Nanobody design against an archaeal Sm-like protein

The target, a putative snRNP Sm-like protein from Archaea: MSSEIHKILDVCVNKKILIKLRNQTIIRGNLQTFDQHMNLVLTKAEDITEEKPKNLDRIILRGDNILIISLPEK

The starting binder, a nanobody (VHH): QLQLVESGGGLVQAGGSLRLSCTASGFKDVMGWFRQGPGKEREFVASILESLGVTYYADSVKGRFTISRDNAKNTLYLQMNSLKSEDTAVYYCATGDFVIDLQRGELIMDYWGKGTRVTVSS

Backbone model:
């Protein structure tokens, strides 16, 4: 199944996505690109773990820290 | 409680075609087909991701299988052409929200049908 995840992520490129990390941090941002290890580059990223979002701009998330990828509600 | 019922499975000769149907009380954002062959783990076959307007297929079935939906009938289809013996499996319809579990490398499906058996004879 893991090979199909790359195809699924490809359709999310240039879309806003929601990411939950192992440390329970919740990030949302525009998926710019990803690699074969599921490292993600996000633009206009925000840490929304707390009520007031923190702007992170462009970040790289390592695949081994990511638990969940989903679509934000709005 | 969503209920999914597959139909259309059966015995077919290699090279033949079969159309599976999945009637549901409703579908969530992701809807698709999975299969489990004898002694194997369940594997992804095809899906529709409605919010993004795309379909995608496992490499093993690309070009041979077609997923489609009839919204008026709450029915999901899998057209299977050029069947091979390795396509023998129980085929499951499933639906859920768009959620990827990266540790397992798979989409999370919330609701599953009971399956329909497809046997491809040589």
């Amino acid at each position: 199944m893991s090979s199909e995840i790359h195809k699924i992520l490809d359709v999310c490129v240039n879309k806003k996505i929601l990411i939950k990390l192992r440390n329970q941090t919740i990030i949302r941002g525009n998926l710019q690109t990803f690699d074969q290890h599921m490292n993600l580059v996000l633009t206009k990223a925000e840490d929304i773990t707390e009520e007031k979002p923190k702007n992170l701009d462009r970040i790289i998330l390592r695949g081994d820290n990511i638990l969940i990828i989903s679509l934000p509600e709005k | 409680q969503l209920q999914l019922v597959e139909s259309g499975g059966g015995l077919v000769q290699a090279g033949g075609s079969l159309r599976l149907s999945c009637t549901a009380s409703g579908f969530k954002d992701v809807m698709g087909w999975f299969r489990q062959g004898p002694g194997k783990e369940r594997e992804f076959v095809a899906s529709i991701l409605e919010s993004l307007g795309v379909t995608y297929y496992a490499d093993s079935v690309k070009g041979r299988f077609t997923i489609s939906r009839d919204n008026a009938k709450n029915t999901l289809y899998l057209q299977m052409n050029s069947l091979k013996s390795e396509d023998t499996a129980v085929y499951y319809c499933a639906t859920g929200d768009f959620v990827i579990d990266l540790q397992r490398g798979e989409l999370i499906m919330d609701y599953w049908g009971k399956g329909t058996r497809v046997t491809v004879s040589s």

The site combines a target helix bearing Glu4, Ile5, Lys7, Ile8, Val11 and Cys12 with a strand running from Leu67 to Ser70. Binder Leu52 and Val54 rest on target Val11, while binder Tyr56, Phe98 and Leu107 meet target Ile8. Binder Ile100 and Leu102 form backbone hydrogen bonds with the strand, and binder Asp59 makes a salt bridge with target Lys7.

All structures and binding outcomes here come from computation, and none has been measured. Residues are numbered sequentially along each chain, without an antibody numbering scheme. Each variant is made from the parent, the best design so far, and compared with it.

1. Problem: What happens when the binder takes F98H and V99I together? Solution: Predicted binding is reduced. In the parent, Phe98 lies against target Ile8, Cys12, Ser70 and Leu71, while binder Val99 only grazes the strand. The variant cannot be placed reliably on the target. A more polar histidine may suit this mostly nonpolar patch poorly, though the two edits cannot be separated. The starting design remains the parent.

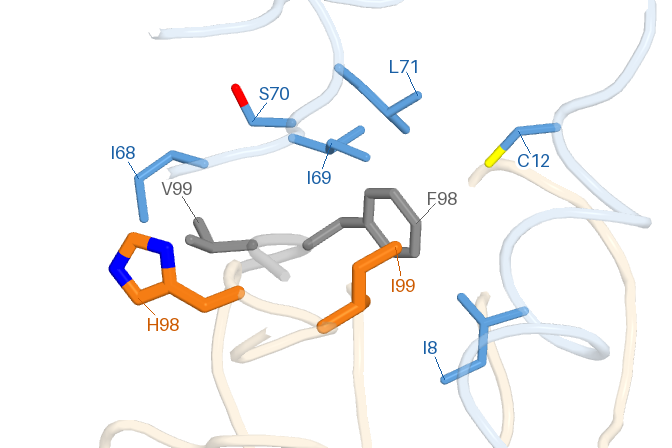
F98H and V99I overlaid on the parent's pose near target Ile8, Cys12, Ile69 and Leu71, with old side chains gray, new ones orange and target residues blue. These views use one predicted model apiece and draw its polar contacts as dashes; the text goes by what most predictions agree on, which may be fewer bonds.

2. Problem: How does the binder fare with L102Y and L107V? Solution: The pair is predicted to be tolerated, and the parent stays. Binder Tyr102 keeps leucine's contacts with target Met38, Ile66 and Ile69 and its backbone bond to Leu67. It also reaches target Ile5, Leu9 and Gly63 and hydrogen-bonds to the Met38 backbone, while binder Gln103 gains bonds to the target backbone. The shorter binder Val107, however, nearly lets go of target Ile8. Gains and losses may cancel, or the added contacts may be worth little.

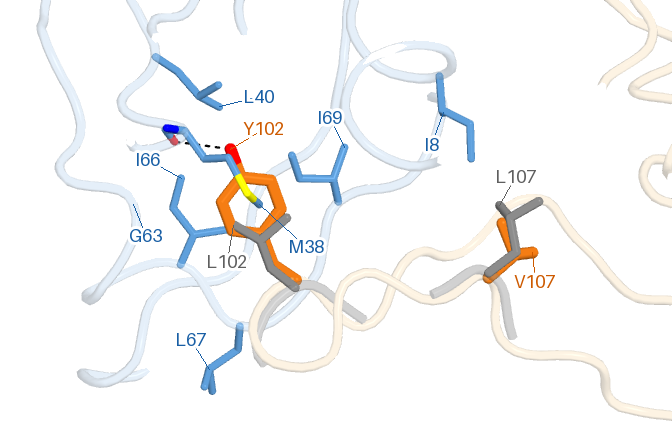
L102Y and L107V with target Ile8, Met38, Gly63, Ile66, Leu67 and Ile69.

3. Problem: What does S51R, a long charged side chain in place of a short neutral one, do? Solution: The variant is predicted to bind more tightly. Binder Ser51 scarcely reaches target Leu71, whereas arginine lies along target Leu71 and Lys74 and hydrogen-bonds to the Pro72 backbone. Since lysine is also positive, the benefit probably comes from reach and hydrogen bonding rather than charge pairing. S51R is carried forward.

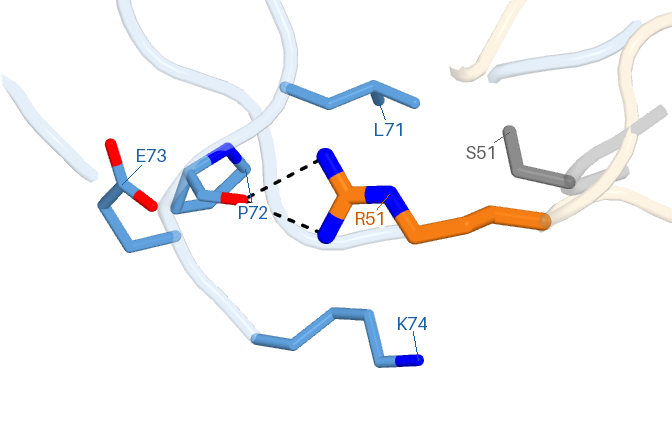
S51R beside target Leu71, Pro72, Glu73 and Lys74.

4. Problem: Where do Y56S and L102M leave the design? Solution: Predicted binding is essentially unchanged, so the parent is kept. Binder Tyr56 rests on target Lys7 and Ile8, but serine only brushes Ile8. Binder Met102 preserves leucine's contacts and adds packing against target Leu67. Either the ring at 56 is dispensable in this parent, or the flexible, nonpolar methionine makes up for its loss.

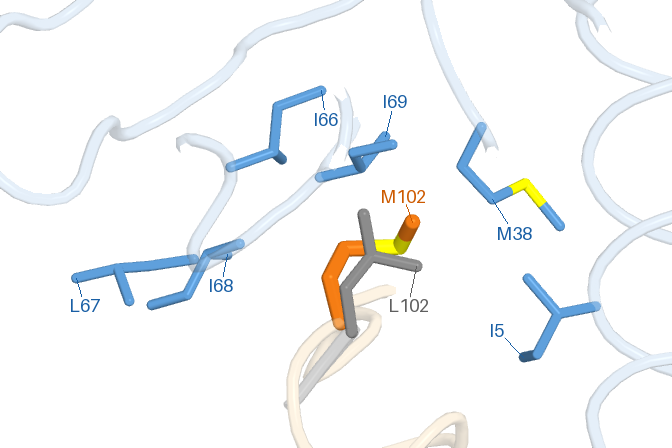
L102M among target Ile5, Met38, Ile66, Leu67 and Ile69.

5. Problem: What follows from F98N alone? Solution: The edit is predicted to be severely damaging. Binder Phe98 spans target Ile8 and Cys12 on one side and Ser70 and Leu71 on the other, and with asparagine no dependable arrangement emerges. This single edit isolates the position, and suggests that a small polar amide cannot replace a broad nonpolar ring here.

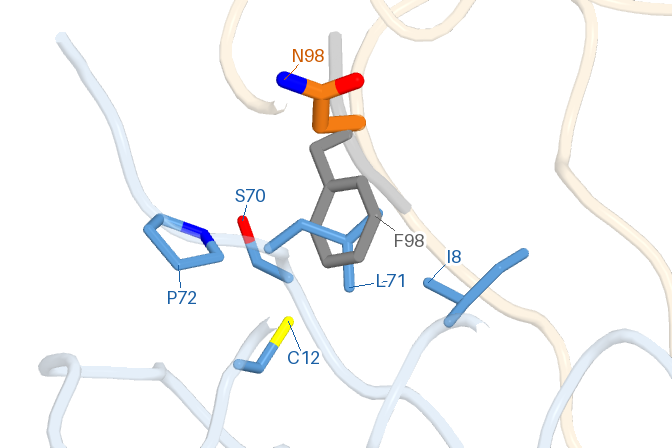
F98N with target Ile8, Cys12, Ser70 and Leu71.

6. Problem: How do L49N and R51T affect the binder? Solution: It is predicted to bind far more weakly. Binder Leu49 has no consistent target contact in the parent, whereas Arg51 engages the target loop at Leu71, Pro72 and Lys74. The variant's placement is uncertain. Threonine is probably too short to do arginine's job, although asparagine at 49 may also contribute.

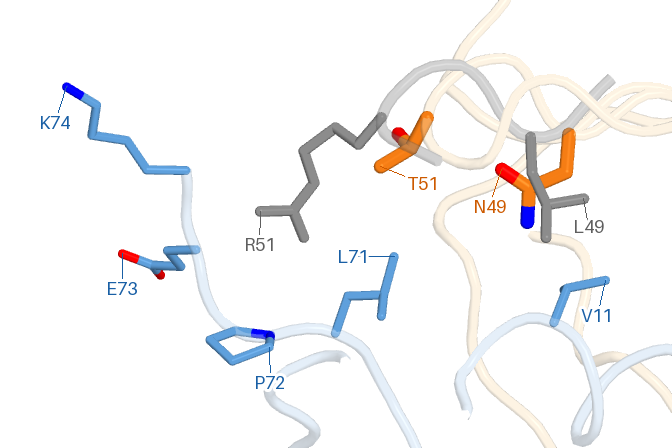
R51T and L49N near target Val11, Leu71, Pro72 and Lys74.

7. Problem: What is the effect of adding a positive charge with Q103R? Solution: The edit is predicted to be tolerated, but brings no clear gain and is not kept. Binder Arg103 leans on target Leu67 as glutamine does, while sitting near the like charge of target Arg22. Elsewhere, binder Leu49 picks up target Ile8. Any repulsion appears to be mild or offset.

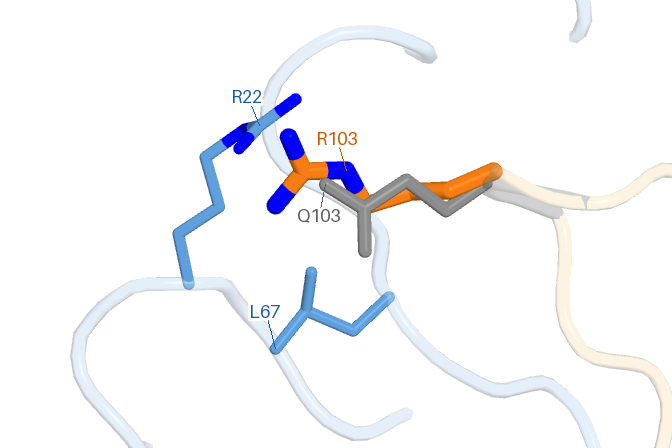
Q103R beside target Arg22 and Leu67.

8. Problem: How does an aromatic side chain fare in R51Y? Solution: Predicted binding is sharply reduced. The parent's Arg51 contacts target Leu71 and Lys74 and bonds to the Pro72 backbone, but the tyrosine variant has no trustworthy pose. Tyrosine is also large and can donate a hydrogen bond, so arginine's flexibility or its particular charged tip seems to matter more than bulk.

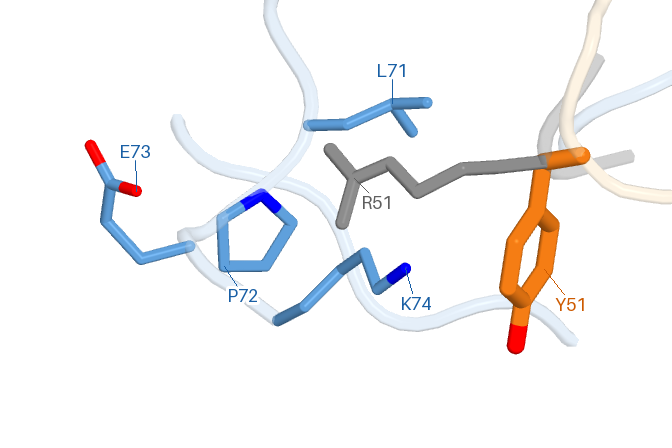
R51Y overlaid on the parent's pose, with target Leu71 through Lys74.

9. Problem: What comes of combining R51Q with V54A? Solution: The variant is predicted to bind more weakly. Binder Gln51 gives up arginine's loop contacts and merely skims target Lys15, and binder Ala54 loses valine's hold on target Val11. Contacts shift elsewhere too: binder Phe98 leaves target Ser70, while binder Lys62 gains a salt bridge with target Glu4. Both shortened side chains lose packing, so either could be responsible.

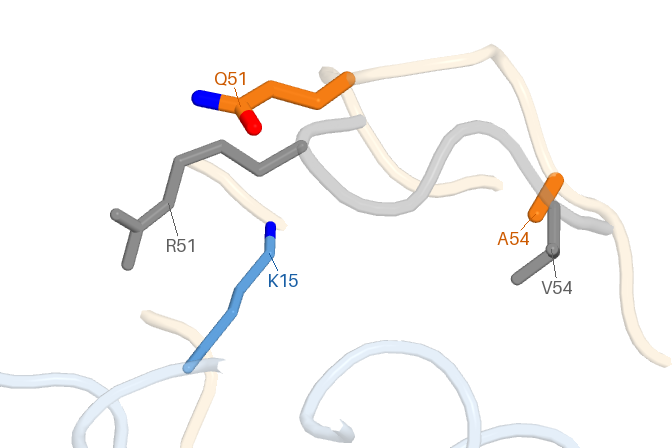
R51Q and V54A with target Lys15, the parent overlaid on the variant's pose.

10. Problem: What should we expect from F98A with L107I? Solution: The pair is predicted to be highly damaging. Alanine removes the binder ring that meets target Ile8, Cys12, Ser70 and Leu71, and the complex can no longer be modelled with confidence. Binder Leu107 only grazes target Ile5 in this parent. Given F98N, the missing ring is the likelier cause.

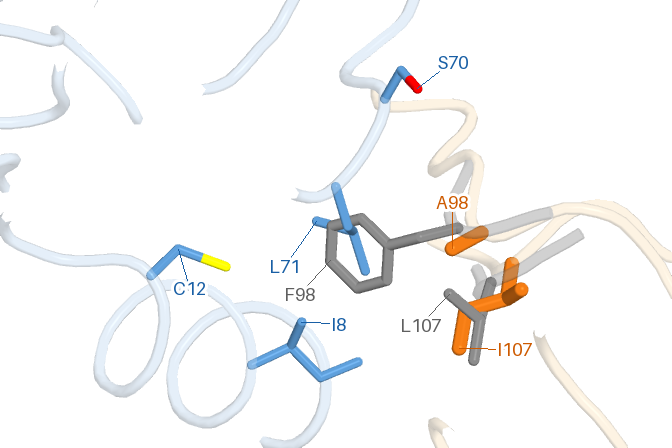
F98A and L107I with target Ile8, Cys12, Ser70 and Leu71.

11. Problem: How does the design respond to R51I and L102K? Solution: Predicted binding is greatly reduced. No reliable pose shows the new contacts, but isoleucine cannot make the side-chain hydrogen bond that binder Arg51 gives to target Pro72. Lysine also puts a charge where binder Leu102 sits among the target's nonpolar Met38, Ile66 and Ile69. Either change could account for the loss.

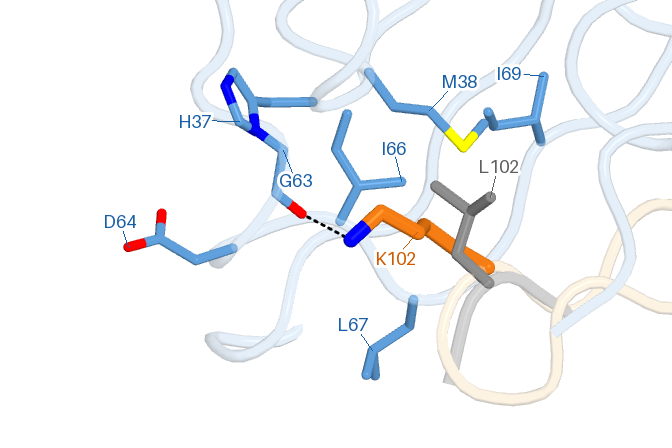
L102K near target Met38, Asp64, Ile66, Leu67 and Ile69.

12. Problem: What do Y56R and D101G do together? Solution: This variant is predicted to bind much more weakly. In the parent, Tyr56 covers target Lys7 and Ile8, and binder Asp101 has only a glancing contact with target Leu67. The new geometry is unresolved. Arginine might be repelled by target Lys7, and glycine might loosen the binder segment that pairs with the strand, but neither edit is tested alone.

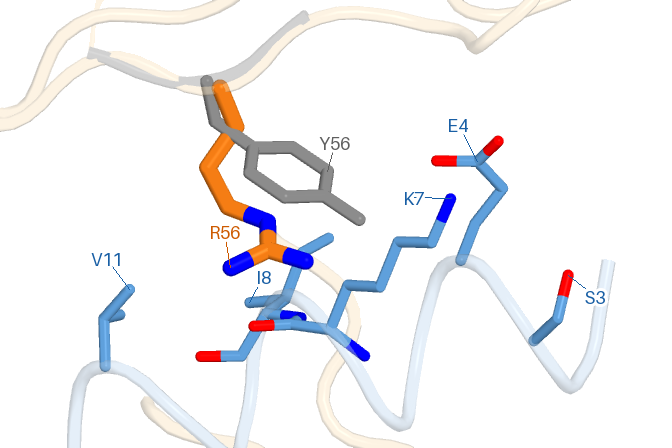
Y56R overlaid on the parent's pose, with target Glu4, Lys7, Ile8 and Val11.

13. Problem: What is the result of I100F with E106I? Solution: Predicted binding is about the same, and the parent stands. Binder Phe100, like isoleucine, contacts target Ile5 and keeps the backbone bond to target Ile69, which needs no particular side chain. Binder position 106 trades a faint contact with target Ile5 for one with Met1. Binder Phe98 exchanges target Cys12 for Ile69, and binder Leu49 and Leu52 gain helix contacts, with no evident net benefit.

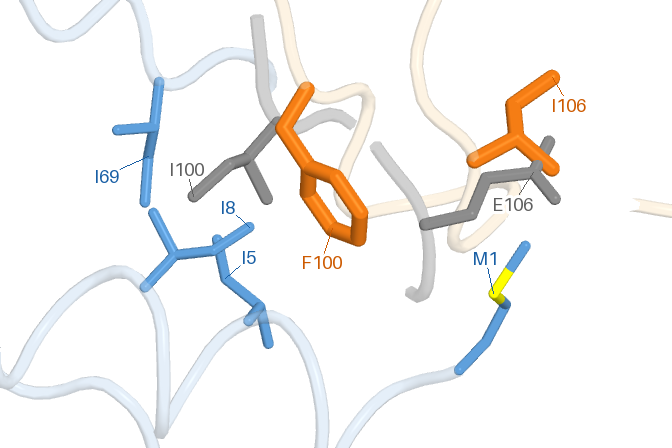
I100F and E106I with target Met1, Ile5, Ile8 and Ile69.

14. Problem: How do the two new rings of L49F and E106F fare? Solution: Together they are predicted to be advantageous. Binder Leu49 has no stable contact and Glu106 hardly meets target Ile5, whereas both phenylalanines settle against target Ile8. Binder Leu52 also gains target Cys12, though binder Leu102 loses target Ile69. Fuller burial of the nonpolar helix face is a plausible reason, without singling out either ring. Both edits enter the parent.

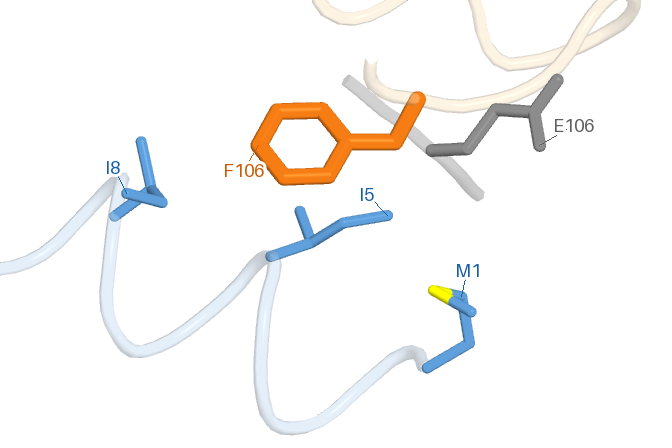
E106F beside target Met1, Ile5 and Ile8.

15. Problem: What happens when the reversion F49L accompanies F98H? Solution: Predicted binding is drastically reduced. Both of these parent phenylalanines touch target Ile8, with binder Phe98 also reaching target Cys12, Ser70 and Leu71. The variant finds no convincing placement. Earlier parents manage with Leu49, so suspicion falls mainly on His98, although the reversion may add to the cost.

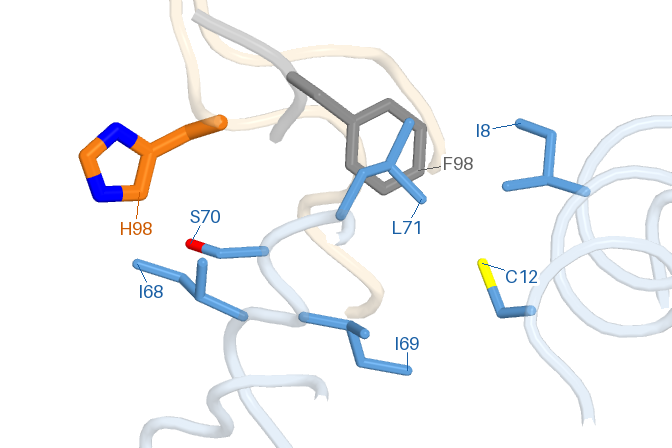
F98H with target Ile8, Cys12, Ser70 and Leu71.

16. Problem: What happens when the reversion F106E accompanies V54T? Solution: Predicted binding is improved. Binder Thr54 sits on target Val11 as valine does, while binder Glu106 gives up the ring's contact with target Ile8 and only brushes Ile5. Elsewhere, binder Asp59 regains its salt bridge with target Lys7, and binder Val99 and Leu102 gain packing on target Ile68 and Ile69, respectively. The binder may be seated more favorably overall. This variant becomes the parent.

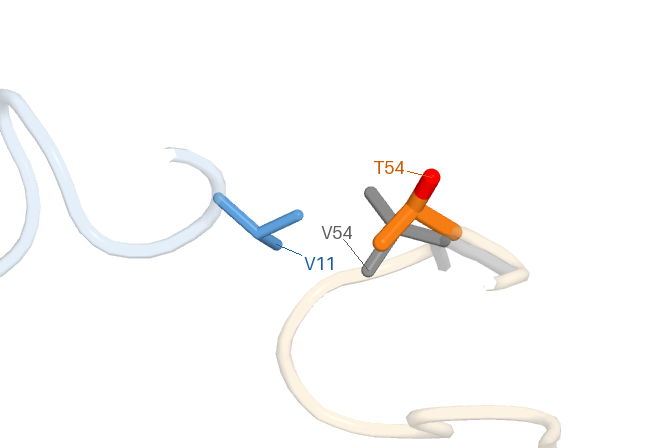
V54T beside target Val11, the earlier parent overlaid on the variant's pose.

17. Problem: How does Y56Q affect this parent? Solution: The edit is predicted to be strongly damaging. Binder Tyr56 now hydrogen-bonds to target Glu4 and lies across Glu4, Lys7 and Ile8, whereas glutamine contacts target Val11 instead. New contacts through binder Phe98 and Ile100 do not make up the difference. The ring seems to anchor the helix here. Since Y56S is tolerated alongside L102M in an earlier parent, its importance may depend on the surrounding sequence.

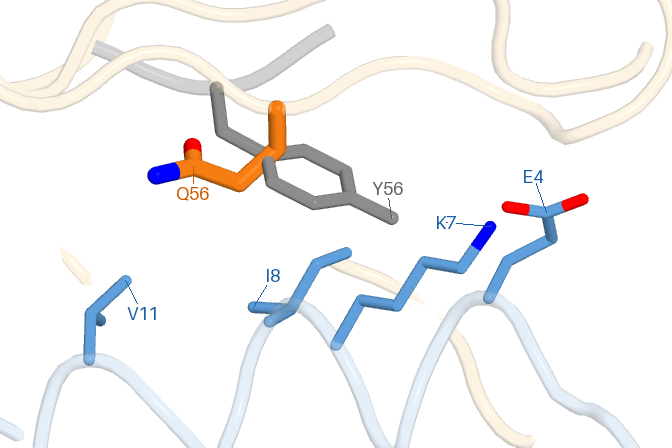
Y56Q with target Glu4, Lys7, Ile8 and Val11.

18. Problem: What does the reversion T54V do by itself? Solution: The variant is predicted to bind more weakly, so Thr54 stays. This isolates a benefit of threonine over the similarly shaped valine. Both binder side chains rest against target Val11, and the contacts do not explain the preference.

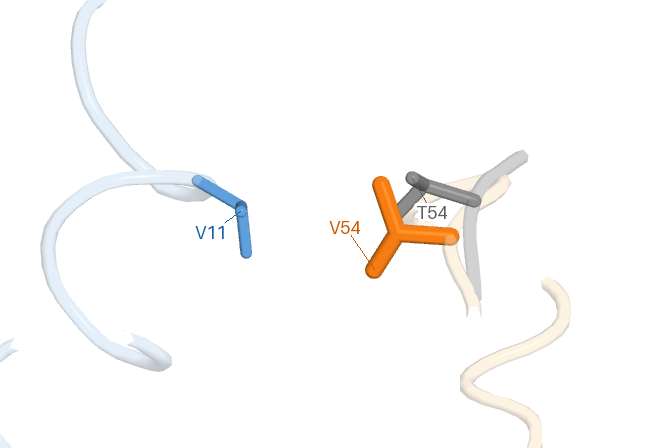
T54V beside target Val11.

19. Problem: Where do R51F and L107V take the design? Solution: Predicted binding is much reduced. The parent's Arg51 contacts target Leu71 and bonds to the Pro72 backbone, while binder Leu107 scarcely meets target Ile5. The variant cannot be positioned with confidence. Phenylalanine has no side-chain hydrogen-bond donor, and the results for R51Y and for L107V in variant 2 point to position 51 as the likelier cause.

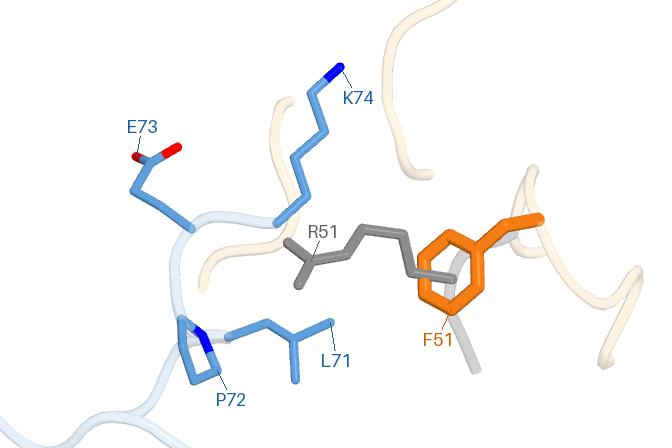
R51F overlaid on the parent's pose, with target Leu71 through Lys74.

The best design is variant 16, which carries L49F, S51R and V54T. It is predicted to bind far more tightly than the starting nanobody, and its interface is modelled with moderate confidence.

Its sequence: QLQLVESGGGLVQAGGSLRLSCTASGFKDVMGWFRQGPGKEREFVASIFERLGTTYYADSVKGRFTISRDNAKNTLYLQMNSLKSEDTAVYYCATGDFVIDLQRGELIMDYWGKGTRVTVSS

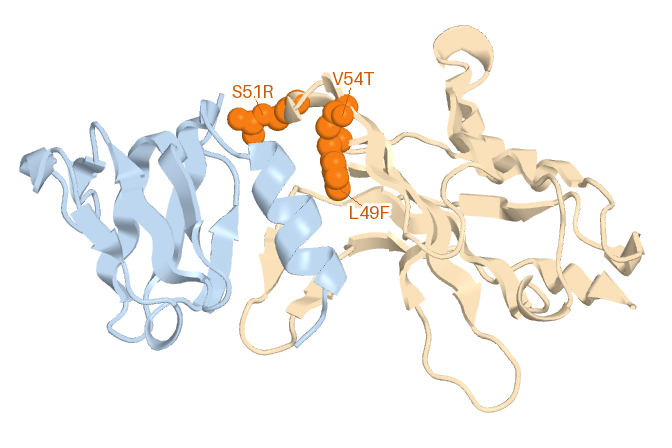
The whole final complex, with the target pale blue, the binder pale orange and the side chains changed by L49F, S51R and V54T as orange spheres.

What, then, does this target want from a binder? The predictions favor nonpolar cover for the target helix around Ile8 and Val11, backbone pairing with its strand, and a long reach to the loop beyond. On the binder, they favor phenylalanine at 98 to span helix and strand, and arginine at 51 to lie on target Leu71 and bond to the Pro72 backbone. In the final setting they also favor tyrosine at 56, against target Glu4, Lys7 and Ile8, and threonine over valine at 54. Binder Phe49 adds cover for target Ile8, though its own contribution is never isolated.

Along the strand, binder positions 100 and 102 supply backbone hydrogen bonds and accept other large, mostly nonpolar side chains in the pairs tried: phenylalanine at 100, and tyrosine or methionine at 102. Binder position 103 tolerates arginine, and 106 need not be hydrophobic. The predictions argue against small or polar replacements at 98, rings or shorter side chains at 51, and glutamine at 56. Lysine at 102, arginine at 56 and glycine at 101 are also suspect, although each appears only alongside another edit. Added contacts alone do not ensure tighter predicted binding.